Nanobody designs against a Mycoplasmatota holo-[acyl-carrier-protein] synthase

Target sequence: MVGIDLVKVSRFNNKTDEFVKKILSDYEQKIFKEVHPDKKPLFLARAWALKEAIFKADNSQADFSKIVVYKKDNKWCSNGFELSISHEGSLLIAIAIKKGKNEC

Starting nanobody (VHH, 112 residues): EVQLVESGGGLVQAGGSLRLSCVASGIDIEDSFLAWYRQPPGNERDWVATINFLSTHYADSVKGRFTVSRDNAKNTLYLQMNSLEPEDTATYYCWDINNKIWGQGTLVTVSS

The site on the synthase was mostly helical. It included aromatic and aliphatic residues (F12, F19, I23, W48, F55, F64), basic residues (R11, K15, K22, K56) and acidic residues (E18, E52, D63). Residues are numbered sequentially along each chain, without an antibody numbering scheme. All structures and outcomes here came from computation, and no affinity was measured.

In the starting model, the nanobody's CDR1 lay against target K22, I23 and W48. CDR2 ran from target R11, F12 and F19 across W48 to E52, F55 and K56, and framework W47 met target F55 and N59. CDR3 reached target K22 and D63. Each design was built from and compared with the baseline, meaning the best sequence up to that point. Mutations always refer to the nanobody.

Design 1. I97M was predicted to be strongly deleterious. In the baseline, I97 of CDR3 rested against target D63, whereas the methionine variant could not be placed on the target with confidence. Methionine is similarly hydrophobic but longer, unbranched and more flexible, so the compact shape of isoleucine may have mattered. The starting sequence remained the baseline.

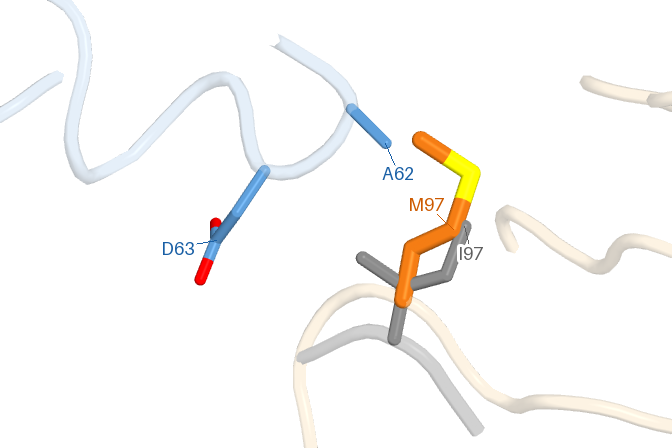
I97M beside target A62 and D63, with the old side chain in gray, the new one in orange and target residues in blue. Only one of the repeated predictions is pictured each time, with dashes for its possible hydrogen bonds; the text counts only contacts that most of the models share.

Design 2. With F33W/L54I/I97S, predicted affinity was far lower. F33 in CDR1 had packed against target K22, I23 and W48, L54 in CDR2 against R11 and W48, and I97 against D63. The mutations enlarged the first side chain, moved the branch point of the second and made the third small and polar. No reliable complex emerged, the loss could not be assigned to any one change, and none was kept.

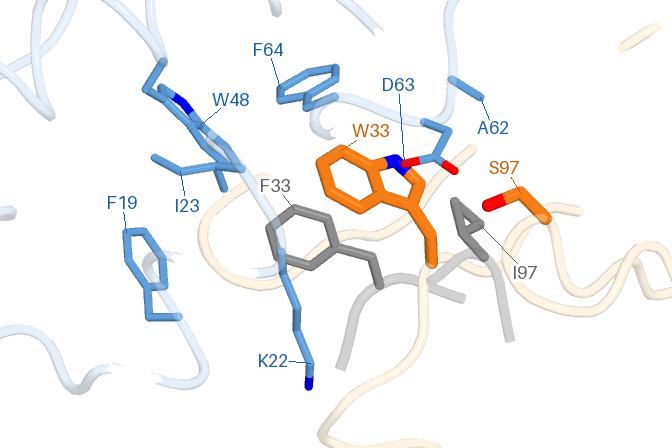
F33W and I97S with target F19, K22, I23, W48 and A62 to F64.

Design 3. S32D/L54G/N98E also gave much lower predicted affinity. S32 in CDR1 had only grazed target K22, while N98 in CDR3 had hydrogen-bonded to the K22 backbone and to D63. A glutamate there might be repelled by D63, and glycine at 54 removed the side chain that had covered target R11 and W48. The variant's binding mode was uncertain, so these explanations were tentative. The baseline stood.

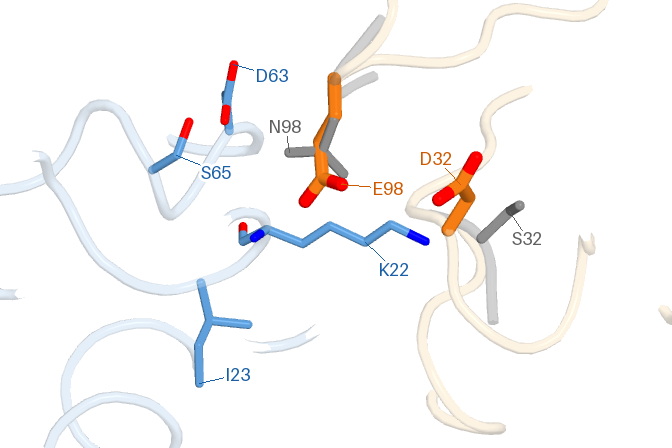
N98E and S32D laid onto the earlier design's pose, near target K22, I23, D63 and S65.

Design 4. F53H was predicted to be highly deleterious and was dropped. F53 in CDR2 had sat among target F12, K15, F19 and W48, and with histidine the model no longer settled on a convincing complex. Histidine keeps a flat ring but adds polar nitrogens, which plausibly suited this largely hydrophobic patch poorly.

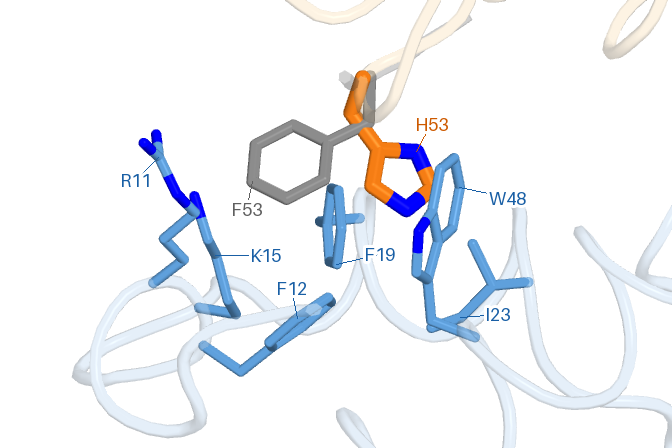
F53H laid onto the earlier design's pose, among target R11, F12, K15, F19, I23 and W48.

Design 5. I29V was predicted to be neutral. Neither isoleucine nor valine at this CDR1 position made a persistent contact with the target, so removing one carbon probably left the interface undisturbed. The baseline kept I29.

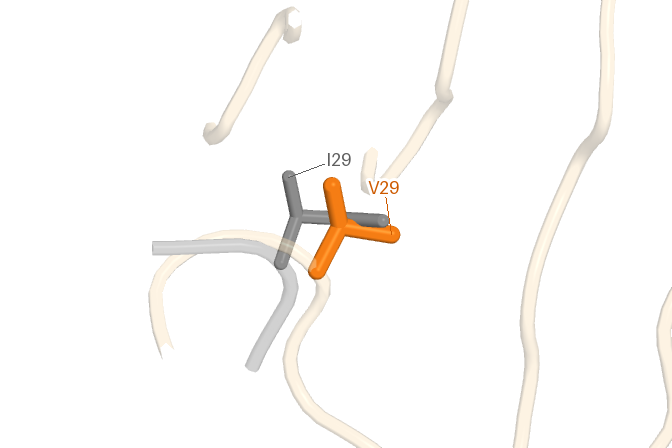
I29V, with no target residue close enough to be drawn.

Design 6. For D28N/D31L/N98Q, predicted affinity was higher. Position 28 in CDR1 had no stable contact before or after. L31 retained the backbone hydrogen bond that D31 had made to target K22 and added packing against E18. Q98 preserved the hydrogen bonds to the K22 backbone and D63, and its longer side chain lay against D63 instead of K22. Elsewhere, nanobody F33 exchanged target W48 for F64, and nanobody K100 lost its salt bridge to D63. Removing negative charge near target E18 may have helped, though the mutations were not separated. All three entered the new baseline.

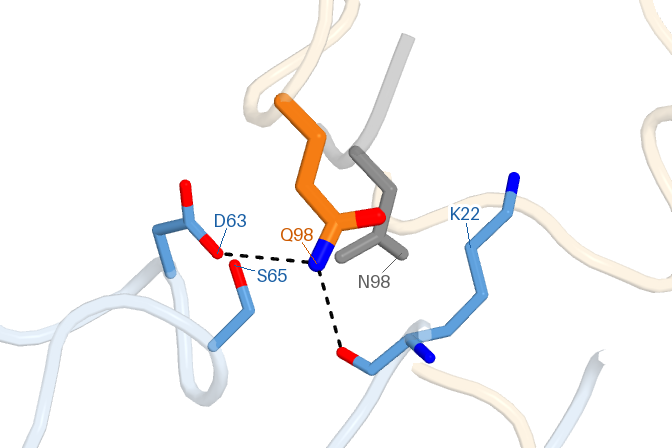
N98Q with target K22, D63 and S65.

Design 7. I29V, repeated on the new baseline, again left predicted affinity about the same. The residue still had no lasting contact with the synthase in either form, even with mutations nearby at 28 and 31. It was not carried forward.

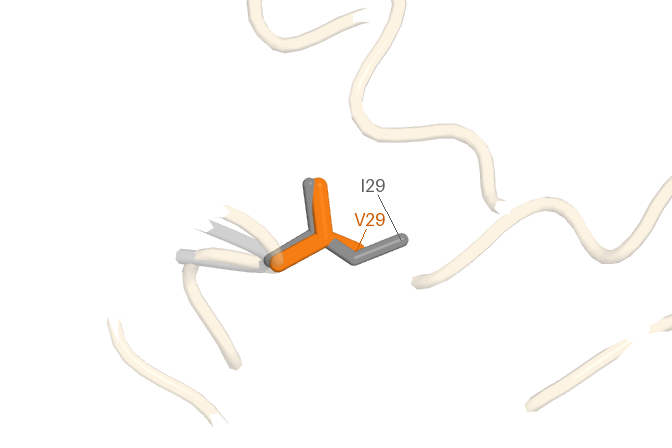
I29V on the updated baseline, with no target residue near enough to show.

Design 8. T50L/L54Y was predicted to be beneficial. At position 50 of CDR2, leucine packed on target F55 as threonine had, but offered the ring a wholly nonpolar side chain. L54 had been touching target R11, F12 and W48. Tyrosine kept those partners, reached F19 and hydrogen-bonded to K15, while nanobody F33 regained W48. A ring tipped with a hydroxyl seemed well matched to an aromatic patch with a basic rim, although T50L may have contributed too. Both mutations joined the baseline.

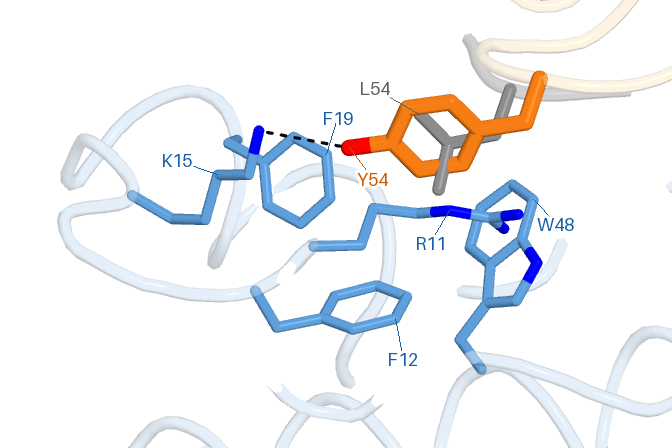
L54Y with target R11, F12, K15, F19 and W48.

Design 9. Predicted affinity was much lower with F33W/I97F. In the baseline, F33 contacted target W48 and F64, and I97 contacted A62 and D63. Both replacements were bulkier, and the variant had no dependable docked structure. Crowding around this target loop was a possible cause, but either mutation could have been responsible. Both were discarded.

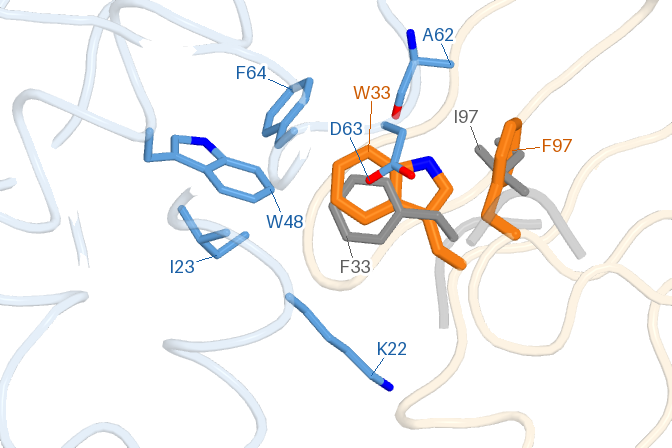
F33W and I97F near target K22, I23, W48, A62, D63 and F64.

Design 10. F53P was predicted to be beneficial. By this stage F53 lay against target F19, K22, I23 and W48, and proline kept only F19 and W48. Nanobody L31 and F33 gained packing on K22, but L31 lost its backbone hydrogen bond to that residue, F33 left W48 and framework W47 left F55. The contacts alone did not explain the improvement. Proline may have stiffened CDR2 in a useful shape while remaining nonpolar, unlike the histidine of design 4. This became the baseline.

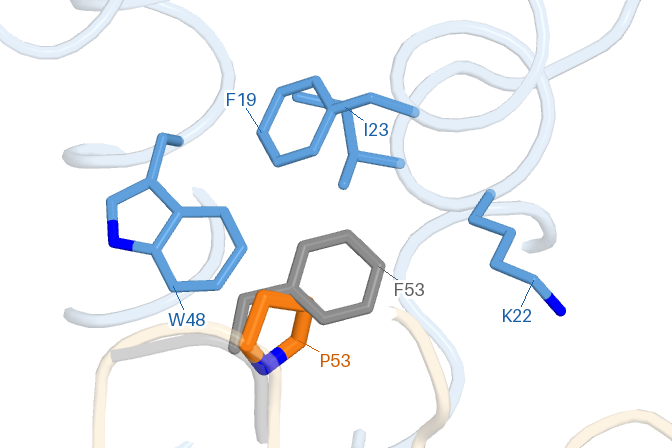
F53P with target F19, K22, I23 and W48.

Design 11. Y54D lowered predicted affinity sharply. Aspartate formed a salt bridge with target R11 and still touched W48, but gave up the packing on F12 and F19 and the hydrogen bond to K15. Neighboring P53 also lost W48. An exposed ion pair apparently could not make up for uncovering the aromatic patch, and Y54 was retained.

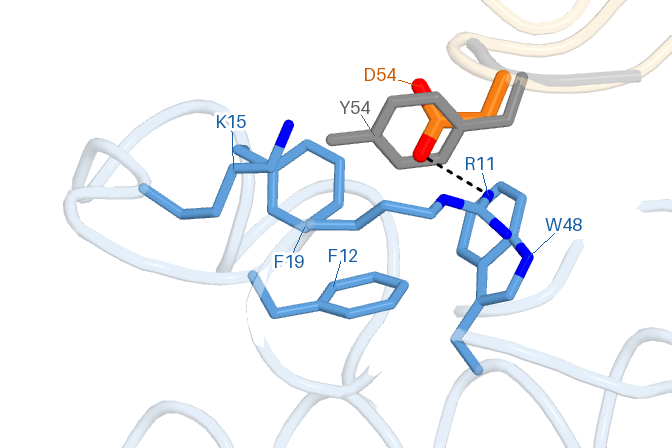
Y54D beside target R11, F12, K15, F19 and W48.

Design 12. L50I/I97L was predicted to be strongly deleterious. I50 still packed on target F55, while L97 kept A62 but lost D63. Nanobody F33 picked up W48, and Y54 gained a hydrogen bond to the R11 backbone. These modest shifts did not readily account for so large a drop. Each mutation merely swapped isomers, which suggested that side-chain shape mattered at one or both positions. The baseline was unchanged.

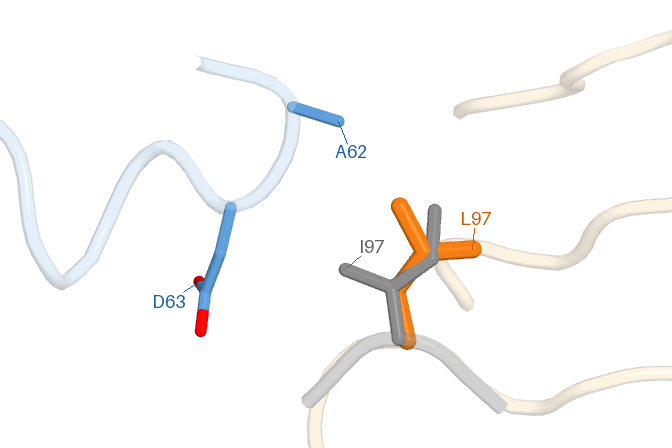
I97L next to target A62 and D63.

Design 13. F33A/N52V had far lower predicted affinity and was set aside. Alanine removed the ring that had contacted target K22, I23 and F64. In CDR2, N52 had packed on target W48 and hydrogen-bonded to E52, a bond that a valine side chain cannot make. Either loss might explain why the variant could not be docked reliably.

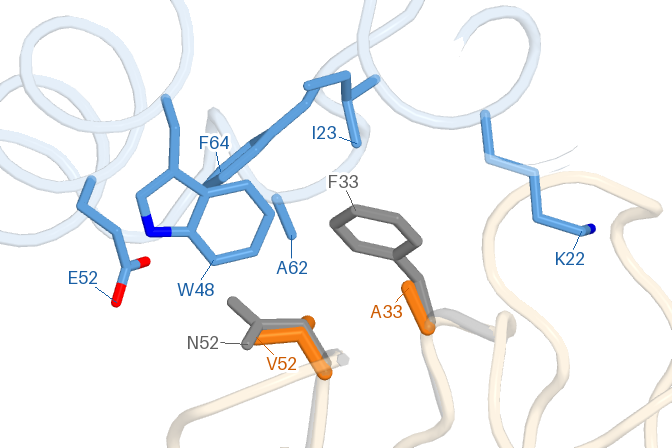
F33A and N52V laid onto the earlier design's pose, with target K22, I23, W48, E52, A62 and F64.

Design 14. The pair L31G/F33Y was predicted to be very deleterious. Glycine removed the side chain that had rested on target E18 and K22 and probably loosened CDR1. Tyrosine added a hydroxyl to a ring that had sat by target I23 and F64, where a polar group might lack a partner. No trustworthy complex was available to distinguish these ideas, and neither mutation was kept.

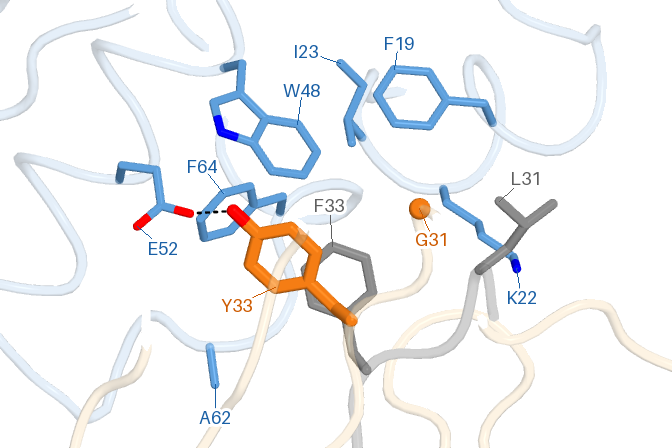
L31G and F33Y with target F19, K22, I23, W48, E52, A62 and F64.

Design 15. With L31E/Y54I/I97Y, predicted affinity fell far below the baseline's. E31 packed on target E18 and F19 and restored the backbone hydrogen bond to K22, but it put a negative charge beside E18. I54 held R11, F12 and W48 while losing F19 and the K15 hydrogen bond. Y97 touched A62 but no longer D63. Framework W47 regained target F55, yet each mutated site had a plausible cost, and the set was rejected.

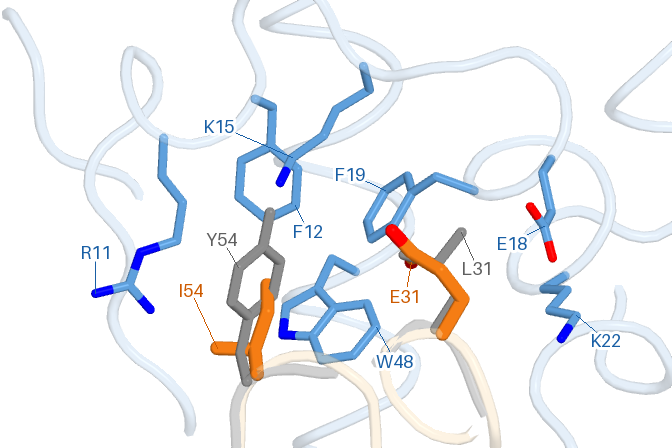
Y54I and L31E with target R11, F12, K15, E18, F19, K22 and W48.

Design 16. N28E/Y54W was predicted to be markedly deleterious. N28 had just brushed target E18, and E28 made no consistent contact. W54 covered the same target residues as tyrosine, but packed against K15 without hydrogen-bonding to it. Nanobody P53 lost both F19 and W48, while W47 gained F55 and N59. The larger ring may have displaced CDR2, although the added charge at 28 could not be ruled out. The baseline stayed in place.

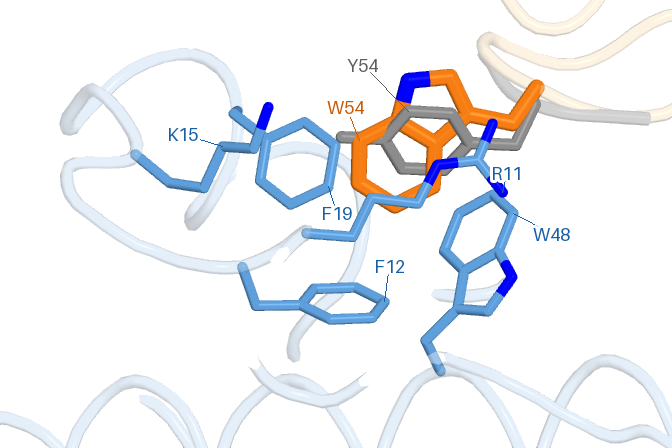
Y54W among target R11, F12, K15, F19 and W48.

Design 17. For N28D/N52I/Y54G, predicted affinity was far lower, and the position of the nanobody became uncertain. Position 28 turned acidic again near target E18, isoleucine could not replace the hydrogen bond from N52 to target E52, and glycine removed the whole tyrosine side chain. The CDR2 losses seemed the likelier causes, but were not tested individually. None of the mutations was kept.

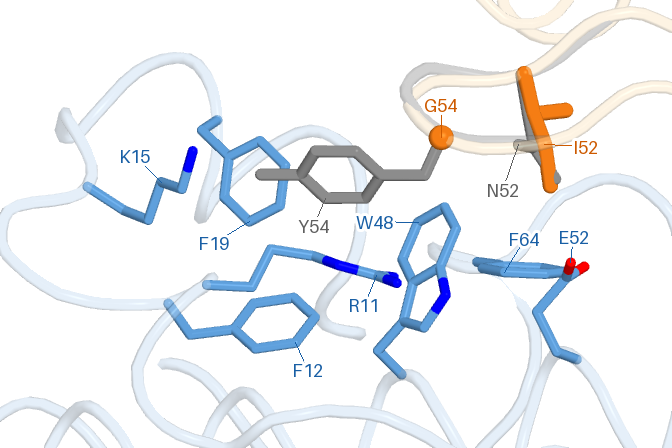
Y54G and N52I laid onto the earlier design's pose, with target R11, F12, K15, F19, W48, E52 and F64.

Design 10 was the best overall, carrying D28N/D31L/T50L/F53P/L54Y/N98Q. Its interface was modelled with confidence, and its predicted affinity was far higher than that of the starting nanobody.

Final sequence: EVQLVESGGGLVQAGGSLRLSCVASGINIELSFLAWYRQPPGNERDWVALINPYSTHYADSVKGRFTVSRDNAKNTLYLQMNSLEPEDTATYYCWDIQNKIWGQGTLVTVSS

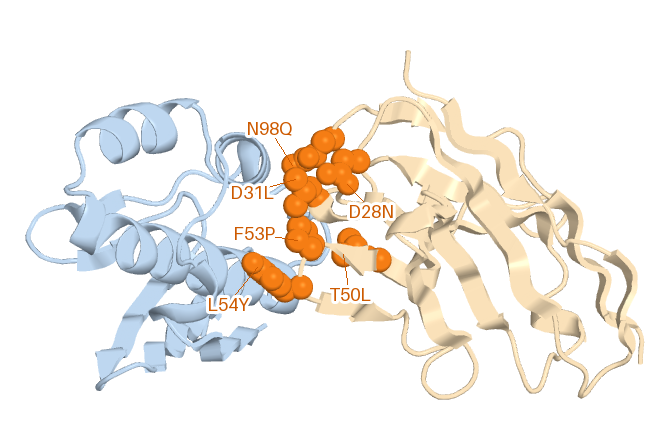
The final complex, with the target in pale blue, the nanobody in pale orange and side chains that differ from the start as orange spheres.

The predictions favored a CDR2 that covered the target's aromatic residues while satisfying the charged groups beside them. Nanobody Y54 spanned target R11, F12, F19 and W48 and hydrogen-bonded to K15, with compact, nonpolar P53 alongside and L50 on target F55. N52, S55 and H57 supplied hydrogen bonds to target E52, though the last two were never varied. On either side, the favored residues were hydrophobic L31 against target E18 and K22, F33 against K22, I23 and F64, branched I97 against A62 and D63, and a neutral amide, Q98, bridging the K22 backbone and D63. Position 29 tolerated valine but gained nothing from it.

The clearest things to avoid, each predicted to be deleterious alone, were histidine at 53, aspartate at 54 and methionine at 97. Every design that replaced F33, N52 or I97 fared much worse, as did those that introduced an acidic residue near target E18 or D63. Most of these carried several mutations, so they were weaker evidence about any single position.